# Side-chain preferences of a nanobody against the exodeoxyribonuclease 7 small subunit

The target is the small subunit of bacterial exodeoxyribonuclease 7, an enzyme that degrades single-stranded DNA. The site is mostly helical, with leucines set among glutamates and a few basic residues.

Target sequence: MTKKMLYAEAYEELQLLVSELENGEITVDELADKVKRAAQLIRFCKEKLHSTELEVNMVLKELGDTPKTASEGLPEDRGGLSSDFET

Starting nanobody: QVQLVESGGGLVRPGGSLRLSCAASGSTSRIVAMGWYRQAPGKQRELVARIYSDDYITYADSVKGRFTISRDNAKNAVYLQMNSLKPEDTAVYYCNAIRIRGGRLDYWGQGTQVTVSS

In silico complex, binder last:
């Protein structure tokens, strides 16, 4: 898989793979390889969405409401995401 | 819309080679895959080879090792190098492009005849 993949490209390829399955364009012999490909695309999409969510939340904090003192007593930053590897 | 123009078909002896070309024009952004289908008389159209926008490639089992699909992004073109041709490869070959817009949209060329005969 190339390093230049965009989220939109991966999502569209995944939608095409689903269509190929629905239209009977995947043989039993190809199925394992196509499932592995779909899993790779799904994993990429999930990782991209998660990293984008983190970046957006950081930008929103910078823009929206940073009287720095209001939240310093509870710096909850990184710790709250310790278990999201499971998702 | 997308227009597809195929070329390169013809008559060839078994064991010979042909190279098919397909040029895409019109609104060609966001094409997720391009490829080749073929249809022999009295048979259903079948996928021969497909190349996805990230260069992932699939081939029908009957052509693996003999056919090679490639792409030129600058020209919005795909090519099918067909080696070791057999009489059973005789068909009309259609270029296909696929876009996803809320659903799958297929675009087709008019086809080019490939005939493999001694």
């Amino acid at each position: 898989m190339t390093k230049k993949m965009l989220y939109a490209e991966a999502y569209e390829e995944l939608q095409l793979l689903v269509s190929e399955l629905e239209n009977g364009e995947i043989t039993v012999d190809e199925l394992a390889d196509k499932v592995k490909r779909a899993a790779q695309l799904i994993r990429f999409c999930k990782e991209k969405l998660h990293s984008t969510e983190l970046e957006v939340n950081m930008v929103l904090k910078e823009l929206g409401d940073t009287p720095k003192t209001a939240s310093e007593g509870l710096p909850e930053d990184r710790g709250g995401l310790s278990s999201d590897f499971e998702t | 819309q997308v227009q597809l123009v195929e070329s390169g078909g013809g008559l060839v002896r078994p064991g010979g080679s042909l190279r098919l070309s397909c040029a895409a024009s019109g609104s060609t952004s966001r094409i997720v895959a391009m490829g080749w289908y073929r249809q022999a008389p009295g048979k259903q159209r079948e996928l021969v080879a497909r190349i996805y926008s990230d260069d992932y490639i699939t081939y029908a089992d009957s052509v693996k090792g003999r056919f090679t699909i490639s792409r030129d992004n600058a020209k919005n073109a795909v090519y099918l190098q067909m080696n070791s041709l057999k009489p059973e490869d005789t068909a009309v070959y259609y270029c296909n492009a696929i876009r996803i817009r809320g659903g799958r949209l297929d675009y087709w060329g008019q086809g080019t005849q490939v005939t493999v005969s001694s």

Residues are numbered sequentially along each chain, not by an antibody scheme. All structures and outcomes here are computed predictions rather than measurements. Each trial edits the incumbent, the best binder so far, and is compared with it.

## The glutamates around target L16

Trial 1 combines V32R in CDR1 with R50Y in CDR2. Binder V32 rests against target E12 and E13, while R50 forms salt bridges with target E20 and E25. Predicted affinity, with the incumbent as reference, decreases sharply. No reliable binding arrangement emerges; crowding by the new arginine or loss of the salt bridges could be responsible.

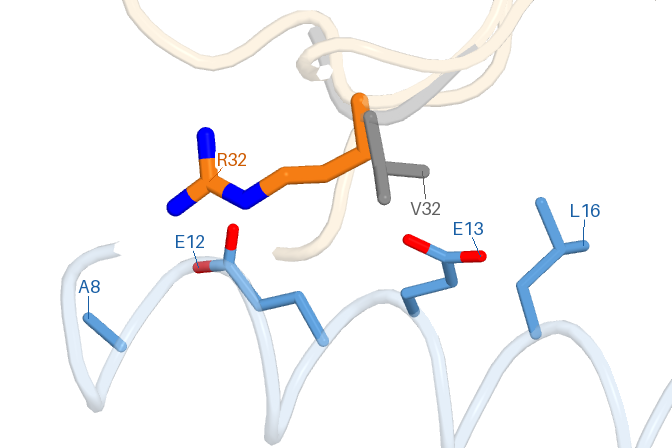
V32R overlaid on the incumbent's pose, with the old side chain gray, the new one orange and target E12, E13 and L16 blue. These views use one predicted model apiece and draw its polar contacts as dashes; only those that persist from model to model count as bonds in the text.

Trial 2 makes Y56R in CDR2 and R104Y in CDR3. Binder Y56 lies against target R37; binder R104 contacts target L16, hydrogen-bonds to S19 and pairs with E25. The edits greatly worsen predicted binding, and the nanobody cannot be placed with confidence. Repulsion from target R37 and the loss of a charge partner for E25 are both plausible causes.

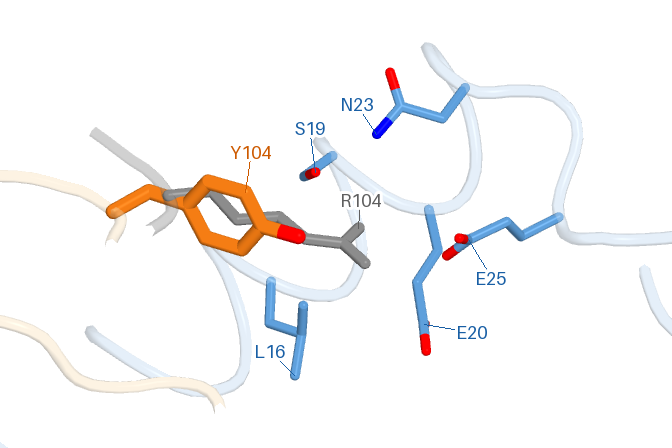
R104Y overlaid on the incumbent's pose near target L16, S19 and E25.

Trial 3, Y52K, replaces a CDR2 tyrosine that covers target E13 and L16 and hydrogen-bonds to E20 and K34. The result is near parity in predicted affinity, so the incumbent stays. Lysine still reaches target L16 and makes a salt bridge with E20. This may offset its nearness to the positive target K34 and the packing lost by binder V32 and D54.

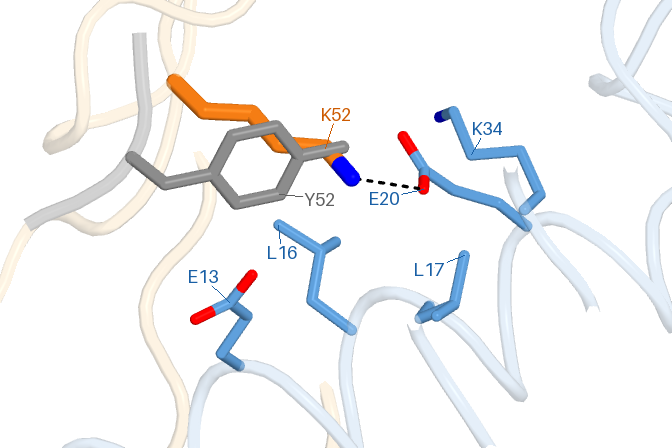
Y52K among target E13, L16, E20 and K34.

Trial 4 changes the same tyrosine through Y52N and adds R30Y, replacing a CDR1 arginine paired with target E12. Predicted affinity falls far below the incumbent's, with no dependable pose. Asparagine may be too short to span target L16 and E20 as tyrosine and lysine do, although its effect is not isolated.

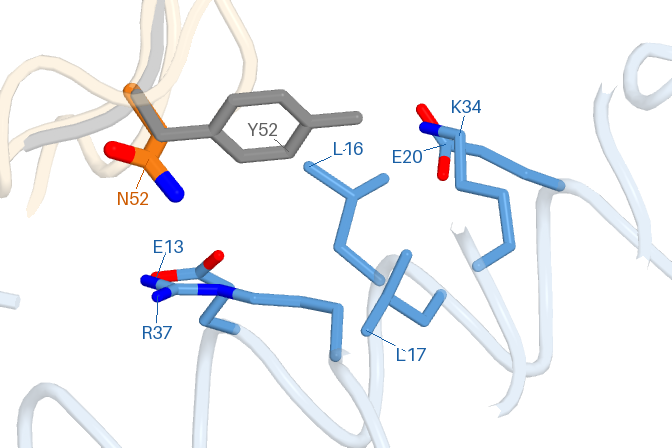
Y52N overlaid on the incumbent's pose near target L16, E20 and K34.

In trial 5, consider I98L, at a CDR3 residue that touches target L16. It severely weakens modelled binding and leaves the complex poorly defined. Because the two side chains share size and hydrophobicity, the position of the branch probably matters, either for the contact or for the loop's shape.

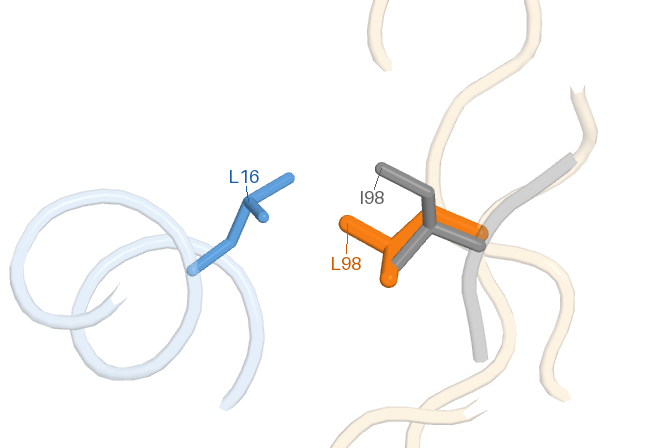
I98L overlaid on the incumbent's pose beside target L16.

## Target R37 and the flanks of the site

Trial 6 pairs Y56R with R104I, replacing the ring against target R37 and the arginine that spans target L16, S19 and E25. The variant shows a large predicted affinity loss and no trustworthy pose. Isoleucine cannot supply the arginine's polar bonds, but Y56R, shared with trial 2, could equally explain both results.

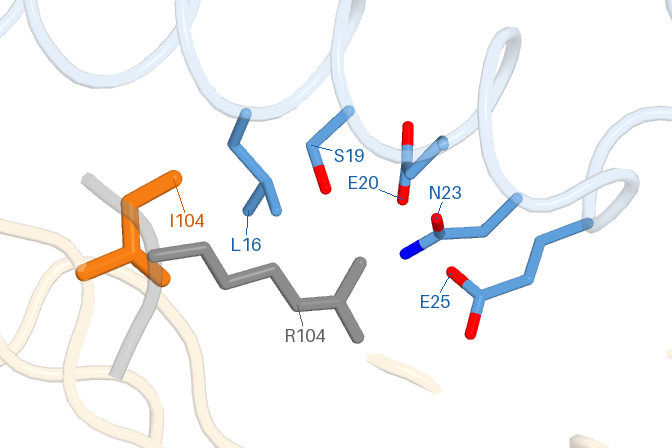
R104I overlaid on the incumbent's pose near target L16, S19 and E25.

Trial 7 makes Y56D alone, again replacing the ring against target R37. Expected affinity decreases steeply, and the binding arrangement becomes uncertain. Aspartate could in principle pair with that arginine, so the result suggests that a broad aromatic surface is worth more here than an opposite charge.

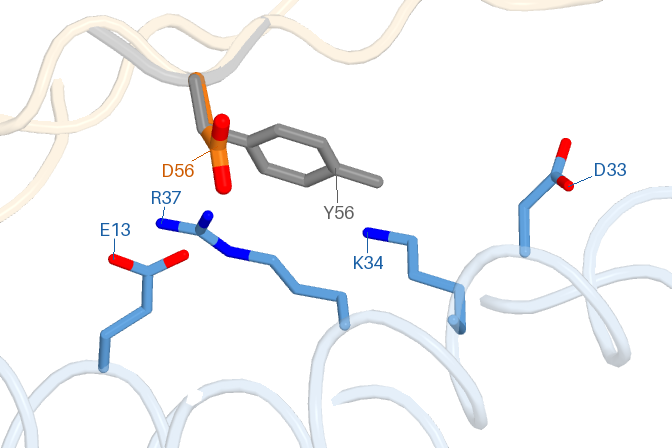
Y56D overlaid on the incumbent's pose near target D33, K34 and R37.

Trial 8 introduces R30S and D54E. Binder R30 pairs with target E12; binder D54, in CDR2, touches target M5 and pairs with R37 but lies near the like-charged E13. Together the edits improve predicted binding, and both are carried forward.

Binder S30 only grazes target E12. Binder E54 keeps the contact with target M5, loses the bridge to R37 and now neighbours E9 instead of E13. Binder Y37 and R50 also lose their bonds to target E25. These contacts do not explain the gain, and neither edit can be credited alone.

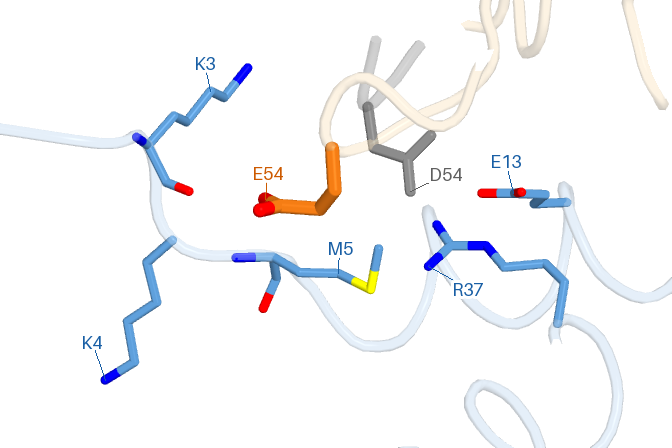
D54E beside target M5, E13 and R37.

Trial 9 alters CDR3 with I100N and R104F. Binder I100 lies across target E12, Q15 and L16, and binder R104 engages target L16, S19 and E25. A large loss of predicted affinity follows, without a reliable pose. Removing a hydrophobic contact and a salt bridge together may leave the loop poorly anchored.

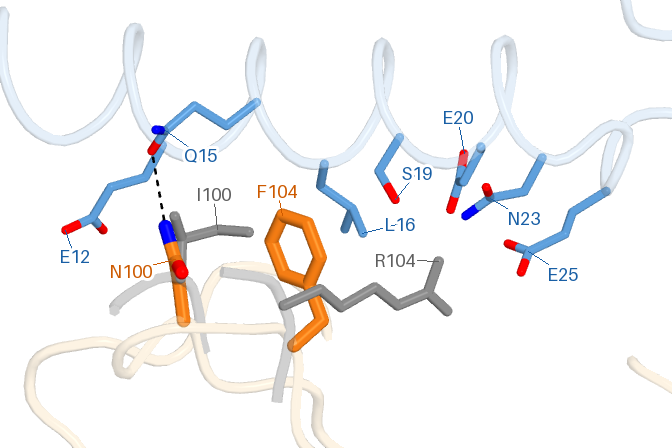
I100N and R104F with target E12, Q15, L16, S19 and E25.

Trial 10, S53N, replaces a CDR2 serine that hydrogen-bonds to target E13 and has a backbone hydrogen bond with target R37. Computed affinity decreases sharply against the incumbent. The complex is too uncertain to inspect, but the larger amide may not fit where the small hydroxyl does.

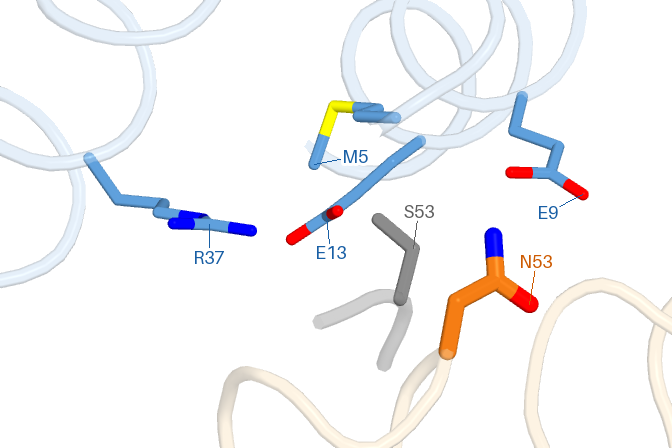
S53N near target E9, E13 and R37.

## Around target E12 and K34

In trial 11, consider S30I, at the CDR1 serine that grazes target E12. It improves predicted binding and joins the incumbent. The isoleucine has no persistent target contact, yet binder Y56 gains a hydrogen bond to target D33 and binder R101 settles against target E12. The benefit is probably indirect, perhaps through loop conformation.

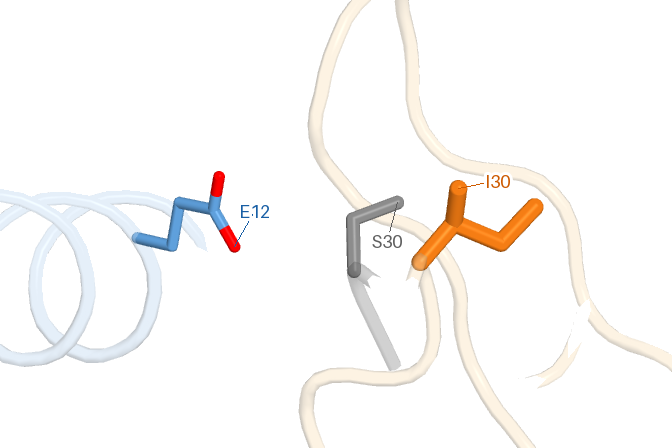
S30I shown with target E12.

Trial 12, I100A, shortens the side chain lying across target E12, Q15 and L16. The variant loses predicted affinity. Alanine retains only target E12, and although binder Y56 adds packing against target D33, this apparently does not repay the lost hydrophobic surface.

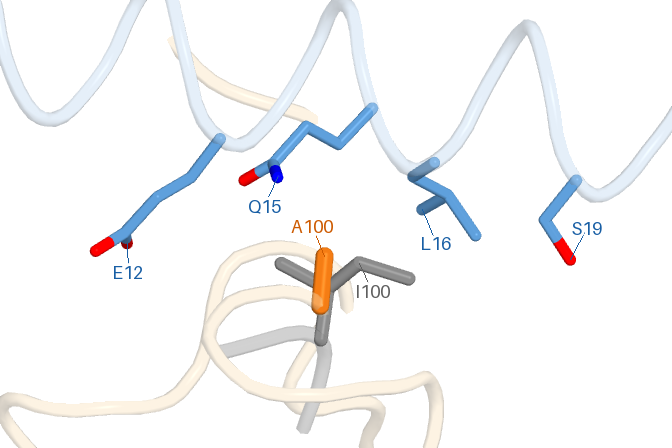
I100A beside target E12, Q15 and L16.

Trial 13 makes T58K at a CDR2 threonine that lightly brushes target D33 and K34. Predicted affinity decreases greatly. Lysine forms a salt bridge with target E30 but approaches the positive K34, and binder Y56 loses its hydrogen bond to target D33. These costs seem to outweigh the new ion pair.

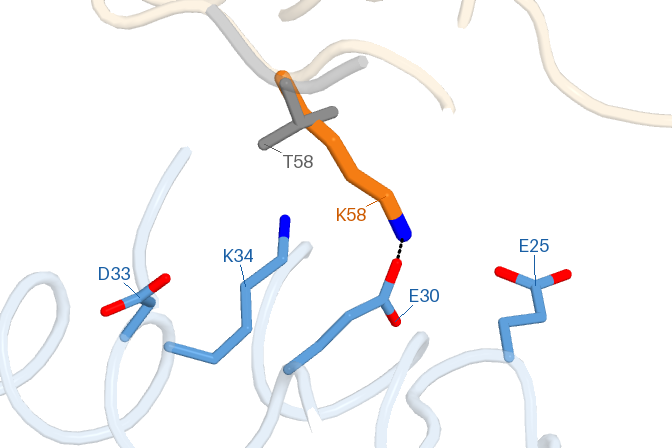
T58K near target E30, D33 and K34.

Trial 14 combines Y56D and R104N. Binder Y56 now bonds to target D33 as well as lying against R37, and binder R104 still spans target L16, S19 and E25. The pair makes modelled binding far worse, with no credible pose. This agrees with the earlier result for Y56D alone, so the share of R104N is unknown.

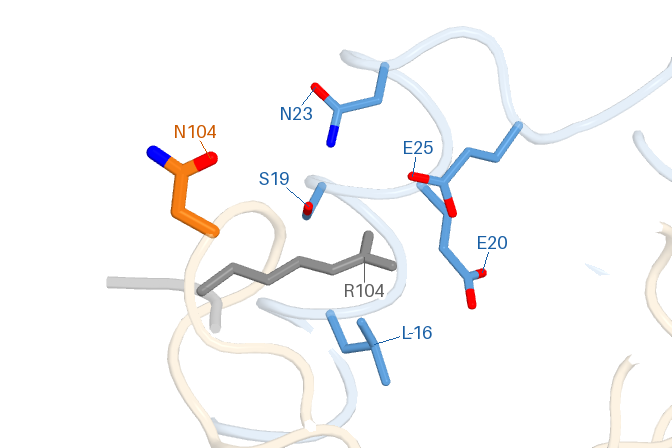
R104N overlaid on the incumbent's pose near target L16, S19 and E25.

Trial 15, I100G, removes the side chain covering target E12, Q15 and L16. The predicted loss is large. Glycine only skims target E12 and Q15, while binder Y56 again adds packing against target D33. The decline from isoleucine through alanine to glycine suggests that bulk matters, with added flexibility a possible further cost.

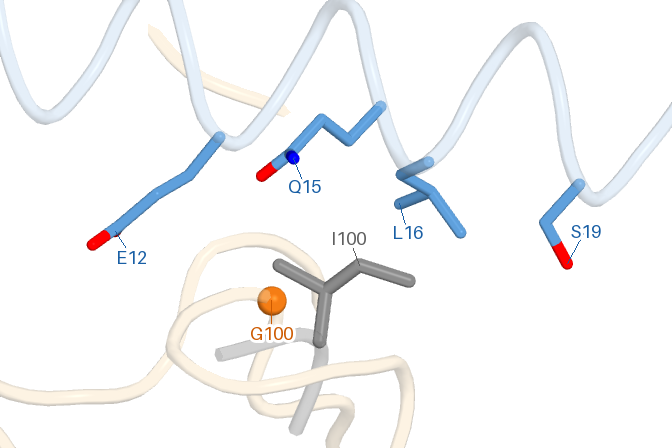
I100G beside target E12, Q15 and L16.

## The target helix from E12 to E20

Trial 16 makes Y52M and S53V. In this incumbent, Y52 covers target E13, L16, L17 and E20 and hydrogen-bonds to E20 and K34, while binder S53 bonds to target E13 and R37. Expected affinity decreases sharply.

Methionine keeps only target E13 and L16, and valine meets target E9. Binder V32 loses packing, binder Y56 loses its hydrogen bond, and binder R50 and E54 approach like charges on the target. Removing both hydroxyls probably unsettles a polar network, though the edits cannot be separated.

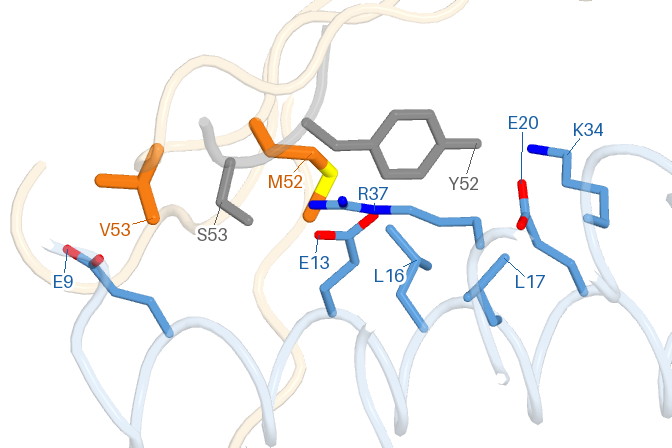
Y52M and S53V among target E9, E13, L16, E20 and K34.

In trial 17, consider V32T, at the valine nestled against target E12, E13 and L16. It strengthens predicted binding and is retained. Threonine stays against target E12 and L16 and adds a hydrogen bond to E12, while binder S53 trades its bonds to target E13 for a new one to R37. Threonine likely suits this partly charged surface because it offers a hydroxyl within a valine-like shape.

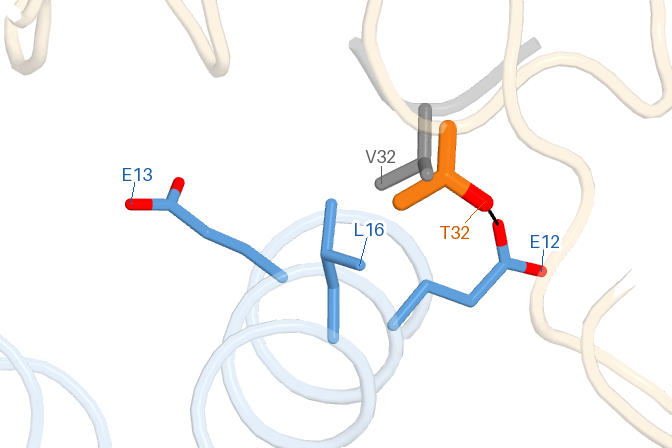
V32T beside target E12, E13 and L16.

Trial 18 pairs T58H, at the residue brushing target D33 and K34, with I100T, at the one covering target E12, Q15 and L16. The outcome is a predicted affinity loss. Histidine touches and hydrogen-bonds to target E30. Threonine contacts target Q15 and L16 and bonds to Q15 and the E12 backbone, but binder T32 loses its bond to target E12. The new bonds may not repay the cost of stripping water from polar groups; either edit could be responsible.

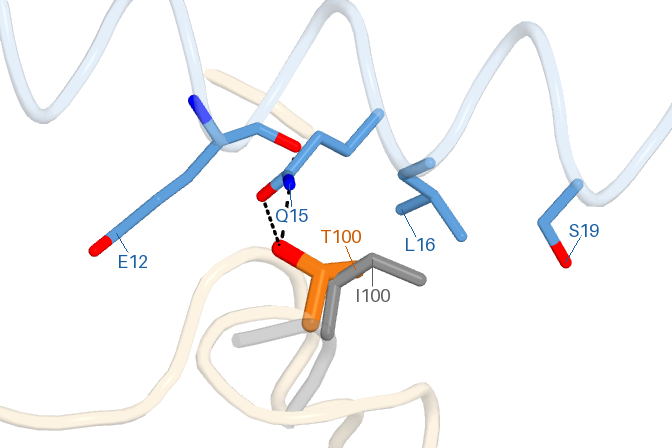
I100T beside target E12, Q15 and L16.

Trial 19, R50N, replaces the arginine paired with target E20. Predicted affinity falls far below the incumbent's. Asparagine hydrogen-bonds to that glutamate, and the nanobody shifts. It gains contacts with target E25 and the E9 backbone, but binder T32 loses its bond to target E12 and its contact with L16, and binder Y52 leaves target L17. Arginine's reach and charge probably help set the orientation.

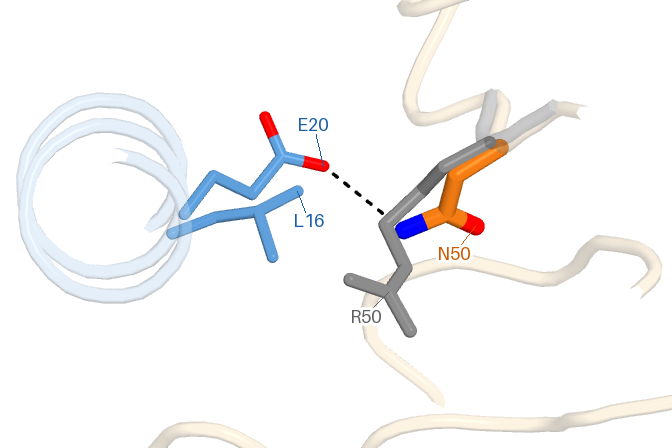
R50N near target L16 and E20, with the old binder overlaid on the new pose.

## The interface as a whole

The best design comes from trial 17. It carries R30I, V32T and D54E relative to the start and is predicted to bind far better, with a confidently modelled interface.

Final nanobody: QVQLVESGGGLVRPGGSLRLSCAASGSTSIITAMGWYRQAPGKQRELVARIYSEDYITYADSVKGRFTISRDNAKNAVYLQMNSLKPEDTAVYYCNAIRIRGGRLDYWGQGTQVTVSS

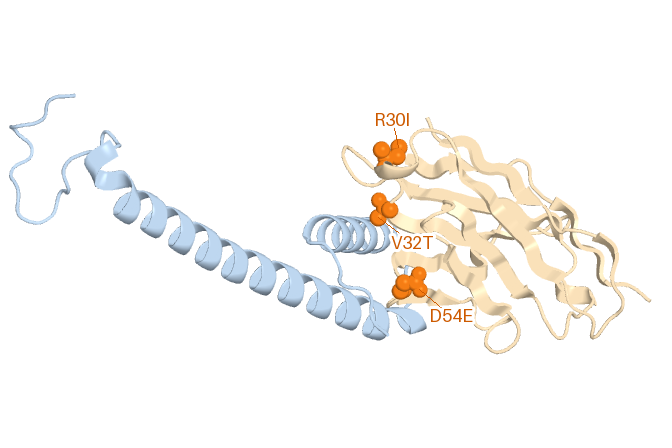
The final complex, with the target pale blue, the binder pale orange and the side chains that differ from the start as orange spheres.

The predictions favor a binder that surrounds target L16, here with T32, Y52, I98, I100 and R104, and supplies polar partners for the nearby glutamates. On the binder, they favor isoleucine at 98 and 100, threonine at 32 for target E12, arginine at 50 for target E20, a small serine at 53, and tyrosine at 56 against target D33, K34 and R37. Binder position 52 appears to need a long side chain with a polar tip, since tyrosine and lysine fare about equally.

Binder R104, paired with target E25, seems worth keeping, although it is never edited alone. Binder position 30 prefers isoleucine to serine without a lasting contact, and E54 is supported only as part of a pair. The predictions disfavor shrinking binder position 100, moving the branch at 98, and placing asparagine at 50 or 53, aspartate at 56 or lysine at 58, even where the change offers a new salt bridge.